# Mutating a minibinder against a Telluria DUF2059 protein

The target is a DUF2059 domain-containing protein from the Telluria group of bacteria, and the sequence used may cover just one domain. The site is almost entirely helical, running from the target's Thr37 to Asn68, with additions from Leu95, Leu108 and the stretch from Leu141 to Met146.

Target sequence: MKKTAFAAAVFAFAAAAHAAPAAPASEASIRELMETTGARANMATSLQNLAKALPQILRMRAEAVVRNNPKFNDEQRKAEMANVERRMPVISAALQKDLNDPKLVDELYNQVVPLYARHFTQEDVKALTAFYRSPTGKKSLEVMPMLMGESAQAAQKLVQERAKRVVEQTK

Starting binder, 66 residues: MFSLESLKEKFREYFGDDGFLDDEEELEEAAKIFRKYFPDFLKKGSSGYFFLEFAFQLFMQIVKLL

Folding the sequences together gives this model.
């Protein structure tokens, strides 16, 4: 028997002996997880908030460009800002039309689903959905980012205290 | 963490290697705009807080584009 046939039999036996191969997560199960965690709603809110901020973002960018352009004197700077203020509503409205398009949220959602599938099996997604539906899972969505930030701050304070002592002791 | 200083540091990290926001006034204004329009992503205990990195990255891409 050729080595190829033996190797295939060994792999099949080893897979059966250790566990069934992990099933890939279905699109439907990933969409359920994303709804359970609020991922879709937060993506939609982010786009809406961005659209609302566009006039101020455009103004900020224009001011910085004008402020840092060595070719502008004060009169040219003032004239350019007046030009920006005149054009800003048109540019903002065009960008806002795209960001407020409900199809954009759907398109983003469809592009994110495969990203989840690359990282999670069907069993993982099922377990995560069950967890995030639980009271503890919901609490973790609200608390874990804050806890990570508080932990980082505590570590920074400790390191600073240790560094100060080392500097003092080496004078 | 969500002080103006913390937001300015995140902007600095995003743009630091290409020098895009060397302007301290622009950096501060970017942080103020993000705080003004994305408050639910900065509020402790909100569901939006979990998605802060996504909202931040989206905002930064538009700032860089414009």
């Amino acid at each position: 028997m050729k080595k190829t046939a033996f190797a295939a039999a060994v792999f099949a036996f080893a897979a059966a002996a250790h566990a069934a191969p992990a099933a890939p997560a279905s699109e439907a199960s990933i969409r359920e997880l994303m709804e359970t965690t609020g991922a879709r709603a937060n993506m939609a809110t982010s786009l809406q908030n961005l659209a609302k901020a566009l006039p101020q973002i455009l103004r900020m960018r224009a001011e910085a460009v004008v402020r840092n352009n060595p070719k502008f004197n004060d009169e040219q700077r003032k004239a350019e800002m007046a030009n920006v203020e005149r054009r800003m509503p048109v540019i903002s409205a065009a960008l806002q039309k795209d960001l407020n398009d409900p199809k954009l949220v759907d398109e983003l959602y469809n592009q994110v689903v495969p990203l989840y599938a690359r990282h999670f099996t069907q069993e993982d997604v099922k377990a995560l959905t069950a967890f995030y539906r639980s009271p503890t899972g919901k609490k973790s969505l609200e608390v874990m980012p804050m806890l990570m930030g508080e932990s980082a701050q505590a570590a920074q304070k400790l390191v600073q205290e240790r560094a100060k002592r080392v500097v003092e002791q080496t004078k | 963490m969500f002080s103006l200083e913390s937001l300015k540091e995140k902007f600095r990290e995003y743009f630091g290697d290409d020098g895009f926001l060397d302007d301290e006034e622009e950096l501060e204004e970017a942080a103020k705009i993000f705080r003004k329009y994305f408050p639910d992503f900065l509020k402790k205990g909100s569901s939006g807080y979990f998605f802060l990195e996504f909202a931040f990255q989206l905002f930064m891409q538009i700032v860089k584009l414009l």

All structures and binding effects described here come from computation, not measurement. Each variant is built on the best design so far and compared with it.

## 1. Asp23→Leu

The binder's Asp23 sits in a loop, forming a salt bridge with the target's Arg67 and a hydrogen bond to its Asn68. All told, the Asp23→Leu variant is predicted to bind much more weakly, and no reliable complex emerges. Leucine can make neither interaction, and its branched, greasy side chain probably suits this polar spot poorly.

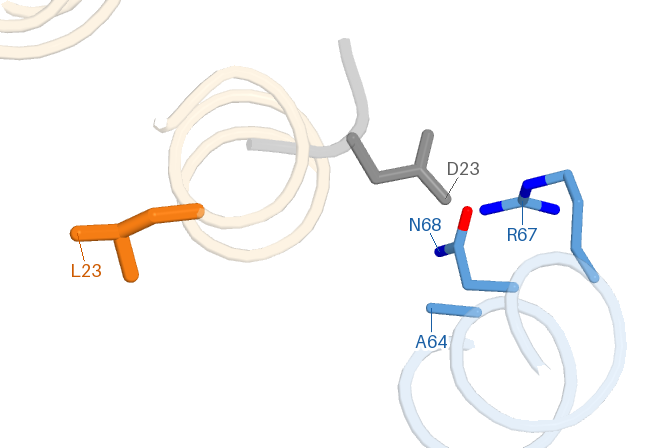
Asp23→Leu laid onto the earlier pose near the target's Arg67 and Asn68, with the old side chain gray, the new one orange and target residues blue. These views use one predicted model apiece and draw its polar contacts as dashes; the text follows the consensus of the predictions, so the two can differ.

## 2. Phe51→Trp and Phe59→Tyr

Both residues belong to the binder's third helix. Phe51 lies against the target's Thr37, Gly38, Ala39 and Asn42, and Phe59 against its Ile57. With both mutations, predicted binding deteriorates sharply, and the binder cannot be placed with confidence. Tryptophan may be too bulky, or the tyrosine hydroxyl unwelcome in nonpolar surroundings; this pair cannot tell us which.

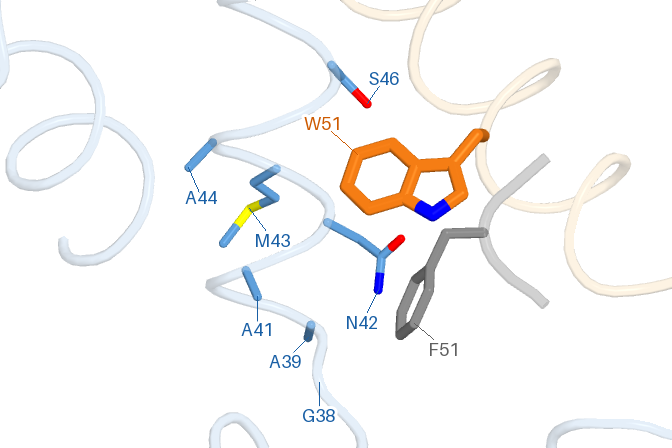
Phe51→Trp laid onto the earlier pose, near the target's Gly38, Ala39 and Asn42.

## 3. Ile33→Trp and Phe41→Tyr

Ile33, on the binder's second helix, touches the target's Gln56, Ile57 and Met60. Phe41, in the following loop, covers the target's Asn42, Thr45 and Ser46. This variant is expected to bind far more loosely.

Trp33 hydrogen-bonds to the backbone of the target's Ala53 but leaves Met60, while Tyr41 only grazes the old partners of Phe41. The binder shifts, gaining a salt bridge from its Asp18 to the target's Arg61 but losing the links made by its Asp23 and Glu25. The larger side chains may be levering it out of position.

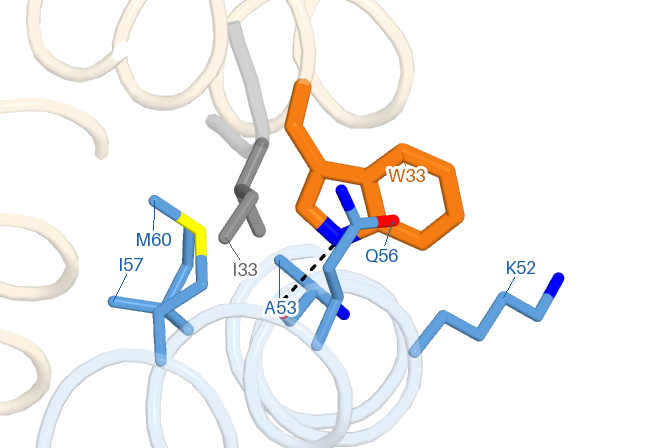
Ile33→Trp beside the target's Ala53, Gln56, Ile57 and Met60.

## 4. Glu26→Met and Phe51→Glu

The binder's Glu26, on the second helix, rests against the target's Met60, Arg61 and Ala64 and pairs with the charge of Arg61. Phe51 covers the target's Thr37 to Ala39 and Asn42. Together the mutations are predicted to strongly disfavor complex formation.

Met26 loses Arg61, and Glu51 retains only Asn42. The pose moves, and contacts with the target's Leu141 and Met146 go too. Giving up a salt bridge and an aromatic surface at once is plausibly costly, though their shares are unknown.

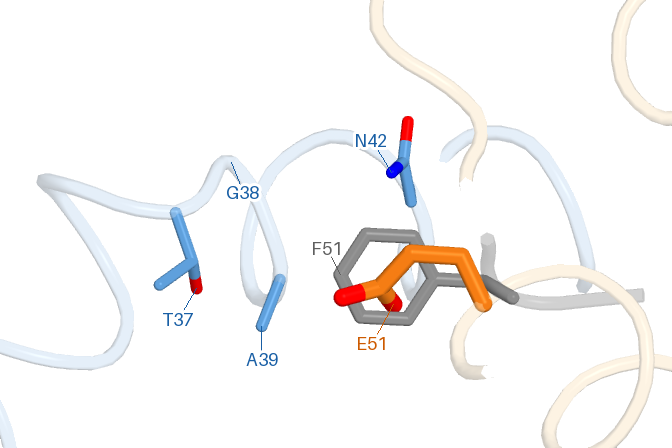
Phe51→Glu with the target's Thr37, Gly38, Ala39 and Asn42.

## 5. Phe20→Asn and Asp23→Ala

In the same binder loop, Phe20 leans on the target's Arg61 and Asp23 holds its Arg67 and Asn68. Given these mutations, the model expects plainly diminished binding.

Asn20 hardly reaches Arg61, Ala23 has no steady partner, and the binder's Glu25 also lets go of Arg67. This end of the interface seems to work as a unit. The setback is smaller than with Leu23, so leucine's shape may have mattered as well as the missing charge.

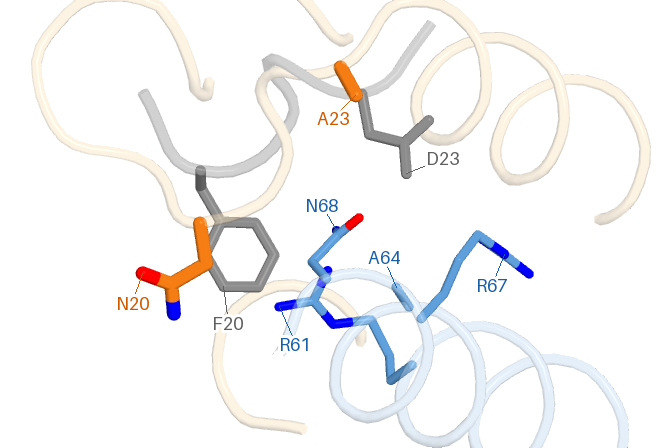
Asp23→Ala and Phe20→Asn near the target's Arg61, Arg67 and Asn68.

## 6. Phe54→Glu and Leu58→Ser

These residues lie a turn apart on the binder's third helix, Phe54 against the target's Met43 and Ser46, and Leu58 against its Ser46, Leu47 and Leu50. Overall, the variant is predicted to bind far more weakly, with no trustworthy pose. A charge and a small hydroxyl group are probably poor substitutes in the hydrophobic middle of the interface, where burying them costs hydration.

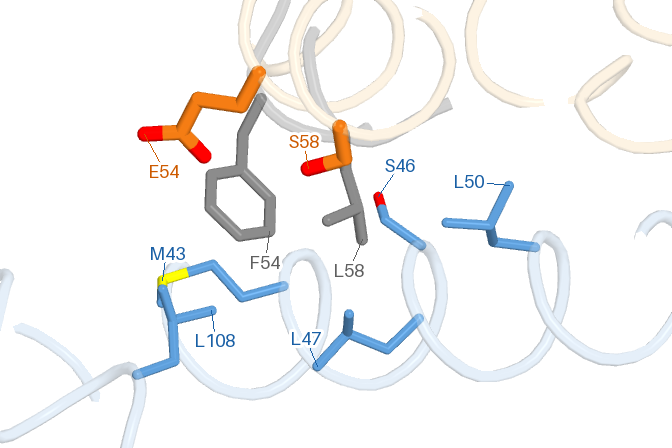
Leu58→Ser and Phe54→Glu by the target's Met43, Ser46, Leu47 and Leu50.

## 7. Glu25→Asp and Lys44→Arg

The binder's Glu25 forms a salt bridge with the target's Arg67, and Lys44, in the loop before the third helix, touches the target's Met146. Computed binding holds about steady, and neither mutation is kept.

Arg44 still meets Met146. The shorter Asp25 only brushes Arg67, and some contacts with the target's Arg61 lapse. The salt bridge from position 25 thus looks dispensable, at least while an acid remains there and Asp23 is intact.

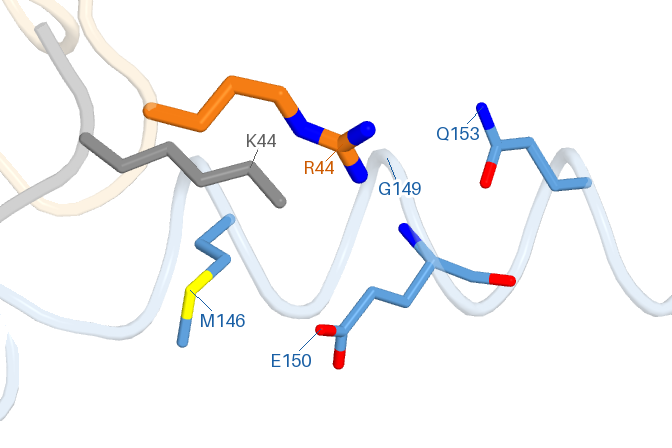
Lys44→Arg near the target's Met146, Glu150 and Gln153.

## 8. Phe50→Arg

Phe50, early in the binder's third helix, lies against the target's Leu141 and Pro145. With Phe50→Arg, the binder is predicted to hold the target more tightly, and this becomes the best design so far.

Arg50 keeps both contacts and adds a hydrogen bond to the backbone of the target's Thr37. Arginine probably suits the spot because its aliphatic stem can stand in for the ring while its tip donates to a backbone carbonyl.

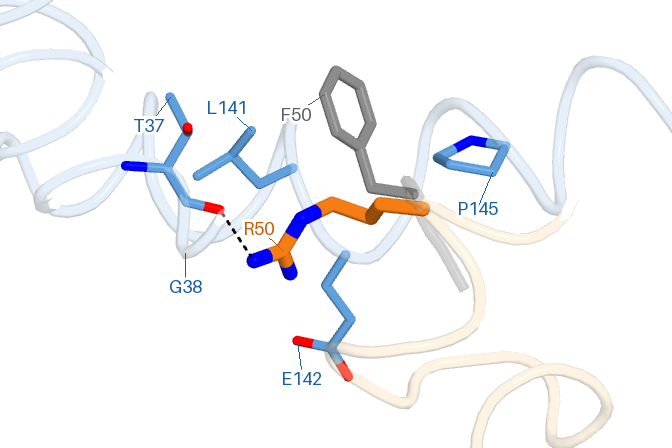
Phe50→Arg among the target's Thr37, Leu141, Glu142 and Pro145.

## 9. Arg50→Glu and Phe51→Leu

The binder's Arg50 now spans the target's Thr37, Leu141 and Pro145, and Phe51 covers the target's Gly38, Ala39 and Asn42. The pair is expected to disfavor complex formation heavily, and no convincing pose is found. Glutamate cannot donate arginine's hydrogen bond and may be repelled by the target's nearby Glu142, while leucine lacks a flat ring. Either could be responsible.

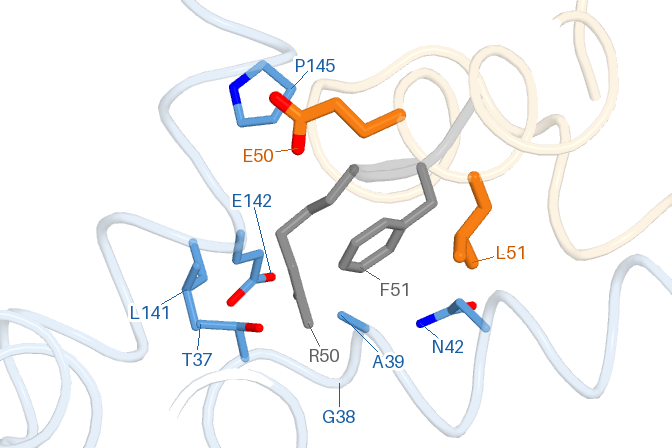
Arg50→Glu and Phe51→Leu laid onto the earlier pose, near the target's Thr37, Asn42, Leu141 and Glu142.

## 10. Glu25→Met and Lys36→Ala

On the binder's second helix, Glu25 pairs with the target's Arg67, while Lys36 just skims the target's Gln56. Here the model expects greatly diminished binding and settles on no dependable complex. Since Asp25 was tolerated, negative charge near Arg67 may matter more than a particular salt bridge. Lys36 could also have a role that its slight contact does not reveal.

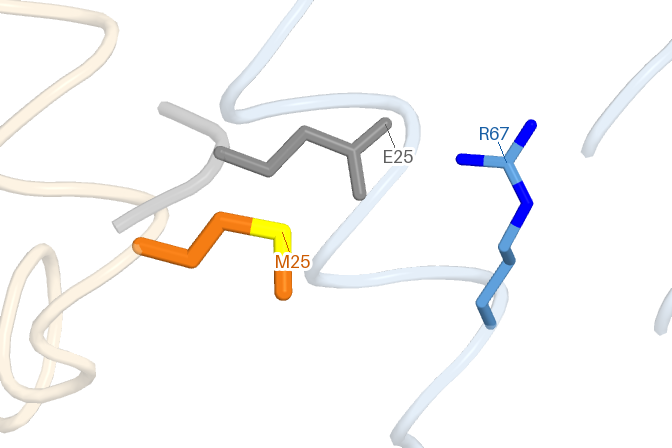
Glu25→Met with the target's Arg67.

## 11. Asp23→Glu

This mutation keeps the charge with which the binder's Asp23 engages the target's Arg67 and Asn68, and adds a methylene. On balance, the variant is predicted to bind much more weakly, without a credible pose.

Charge alone is apparently not enough. Both glutamate and leucine fare worse than the variant carrying alanine, which suggests that the loop needs a compact residue, with aspartate also placing its carboxylate within reach of both partners.

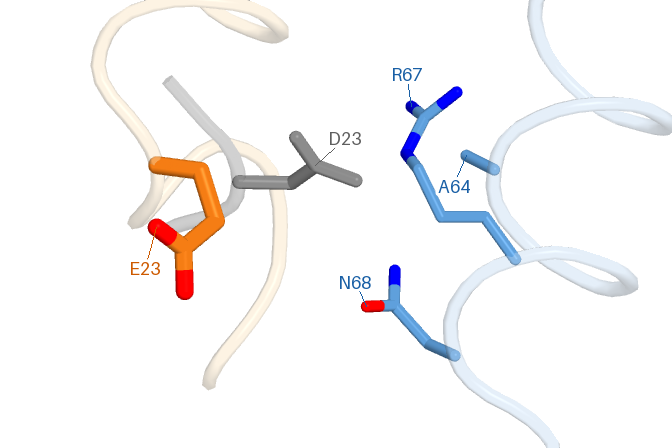
Asp23→Glu laid onto the earlier pose, by the target's Ala64, Arg67 and Asn68.

## 12. Tyr37→Asn and Phe38→Met

Tyr37 ends the binder's second helix, lying along the target's Lys52, Ala53 and Gln56 and hydrogen-bonding to Gln56 and, through backbone, to Asn49. The binder's Phe38 meets the target's Ser46, Asn49 and Leu50. Predicted binding deteriorates severely, leaving the binder's position uncertain. Neither replacement offers a broad, rigid ring, so lost packing is the likely cause, though the two effects cannot be separated.

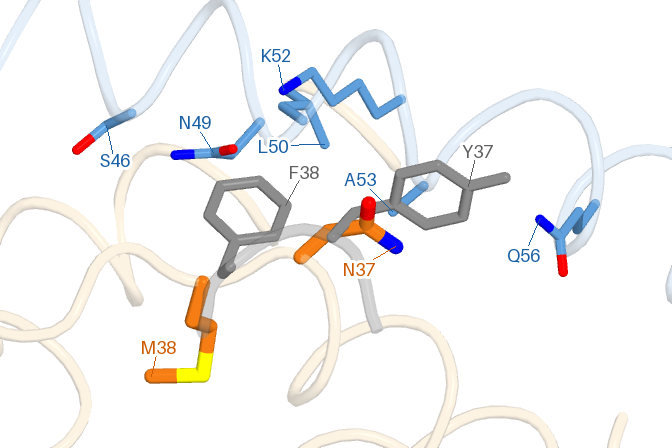
Tyr37→Asn and Phe38→Met with the target's Asn49, Leu50, Lys52 and Gln56.

## 13. Leu27→Ile and Lys44→Pro

Leu27, on the binder's second helix, has no lasting contact with the target, while the loop residue Lys44 touches the target's Met146. This variant is modelled as binding more tightly, and both mutations join Arg50 in the best design so far.

Ile27 stays off the interface and Pro44 still meets Met146. The gain appears elsewhere, in a new hydrogen bond from the binder's Arg50 to the backbone of the target's Leu141. Proline may stiffen the loop leading toward Arg50, or isoleucine may adjust the binder's internal packing; neither is tested alone.

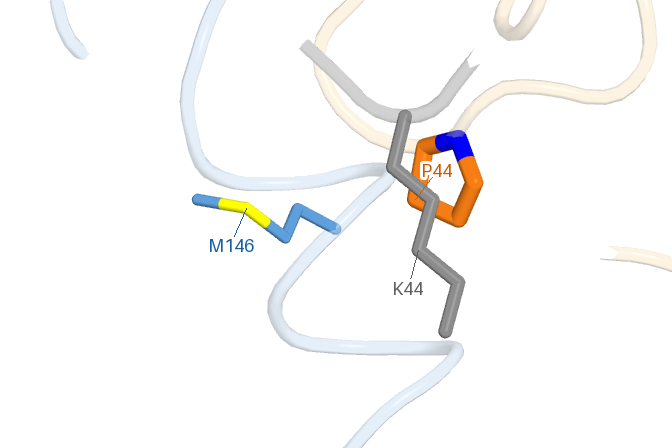
Lys44→Pro beside the target's Met146.

## 14. Gly16→Lys

Gly16 closes the binder's first helix and makes no steady contact with the target. Gly16→Lys is predicted to strongly disfavor complex formation.

Lys16 does not engage the target either, yet the pose shifts. The binder's Asp18 finds the target's Arg61 and its Phe20 meets the target's Ile57 and Met60, while its Asp23 loses the target's Arg67 and Asn68. Glycine often ends a helix with backbone angles that other residues resist, so replacing it may reshape the following loop.

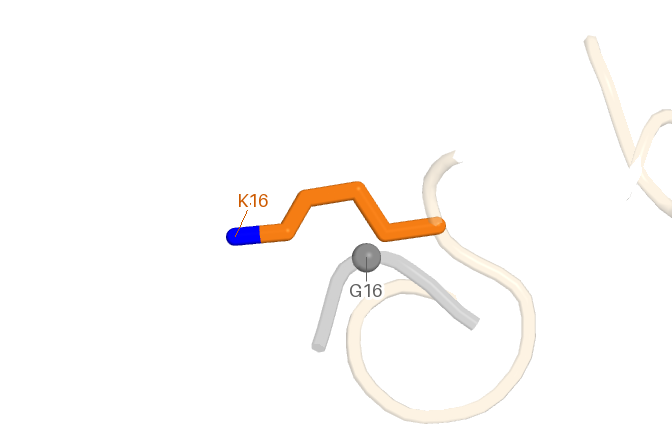
Gly16→Lys with the old binder laid onto the new pose, and no target residue close enough to be drawn.

## 15. Phe59→Trp

The binder's Phe59 sits against the target's Ile57. Given Phe59→Trp, the model expects far poorer binding and cannot dock the binder convincingly. The earlier variant containing Tyr59 also fell sharply, albeit with a second mutation. Both results fit a snug, nonpolar space that accepts nothing larger than phenylalanine.

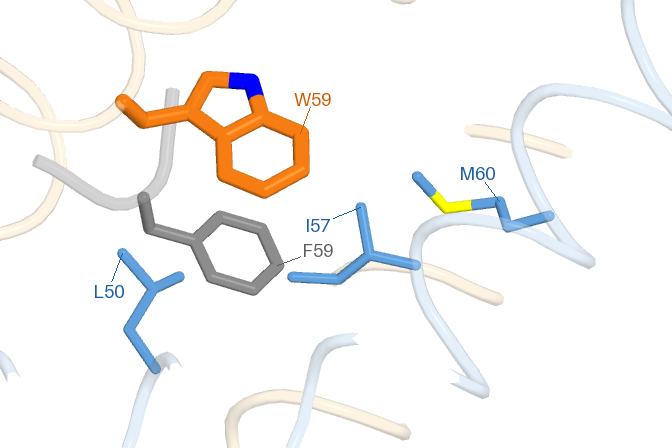
Phe59→Trp laid onto the earlier pose, near the target's Leu50, Ile57 and Met60.

## 16. Ser6→Glu and Phe51→Tyr

Ser6, on the binder's first helix, makes no regular contact with the target, while Phe51 covers the target's Gly38, Ala39 and Asn42. All told, the variant is predicted to bind about the same, and it is not carried forward.

Glu6 stays clear of the target. Tyr51 preserves the ring's contacts and adds a hydrogen bond to the backbone of the target's Ala39, perhaps only repaying the cost of burying its hydroxyl. A six-membered ring seems to suit this position, although the tryptophan, glutamate and leucine substitutions all came with other mutations.

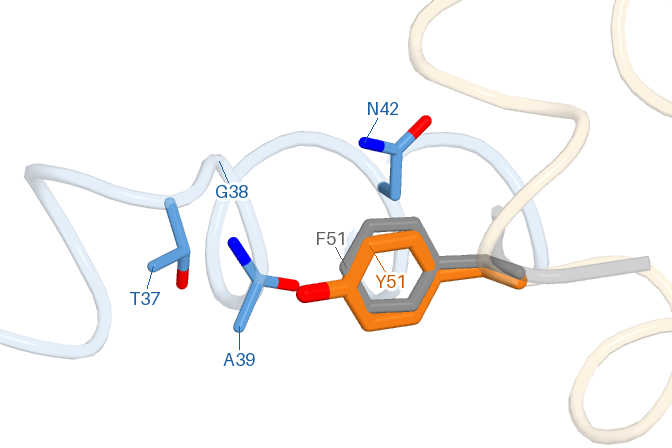
Phe51→Tyr with the target's Gly38, Ala39 and Asn42.

## What this target wants

The best design overall carries Leu27→Ile, Lys44→Pro and Phe50→Arg. It is predicted to bind far better than the starting design, with a confidently modelled interface.

Final sequence: MFSLESLKEKFREYFGDDGFLDDEEEIEEAAKIFRKYFPDFLKPGSSGYRFLEFAFQLFMQIVKLL

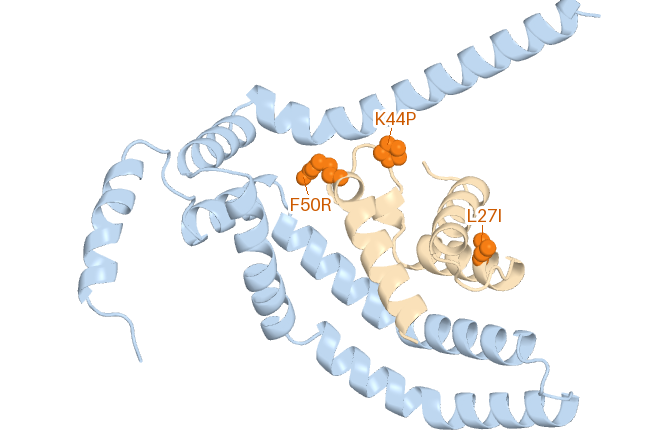
The final complex, with the target pale blue, the binder pale orange and the side chains that differ from the start as orange spheres.

The predictions favor a closely fitted hydrophobic center. The binder's Ile33, Tyr37, Phe38, Phe41, Phe54, Leu58, Phe59 and Ile62 cover the target's helical surface from Met43 to Met60. Much of that evidence comes from paired mutations, but Phe59 on its own resists enlargement to tryptophan.

At one end, they favor acids facing the target's Arg61 and Arg67: aspartate specifically at binder position 23, an acid at 25 and probably glutamate at 26, with Gly16 retained ahead of the loop. At the other end, they favor phenylalanine or tyrosine at binder position 51 and arginine at 50, which combines nonpolar contact with hydrogen bonds to the target's backbone at Thr37 and Leu141. Pro44 and Ile27 are favored as a pair.

The predictions argue against enlarging the central side chains, swapping them for small or charged ones, removing the acids, or assuming that a residue outside the interface is free to change.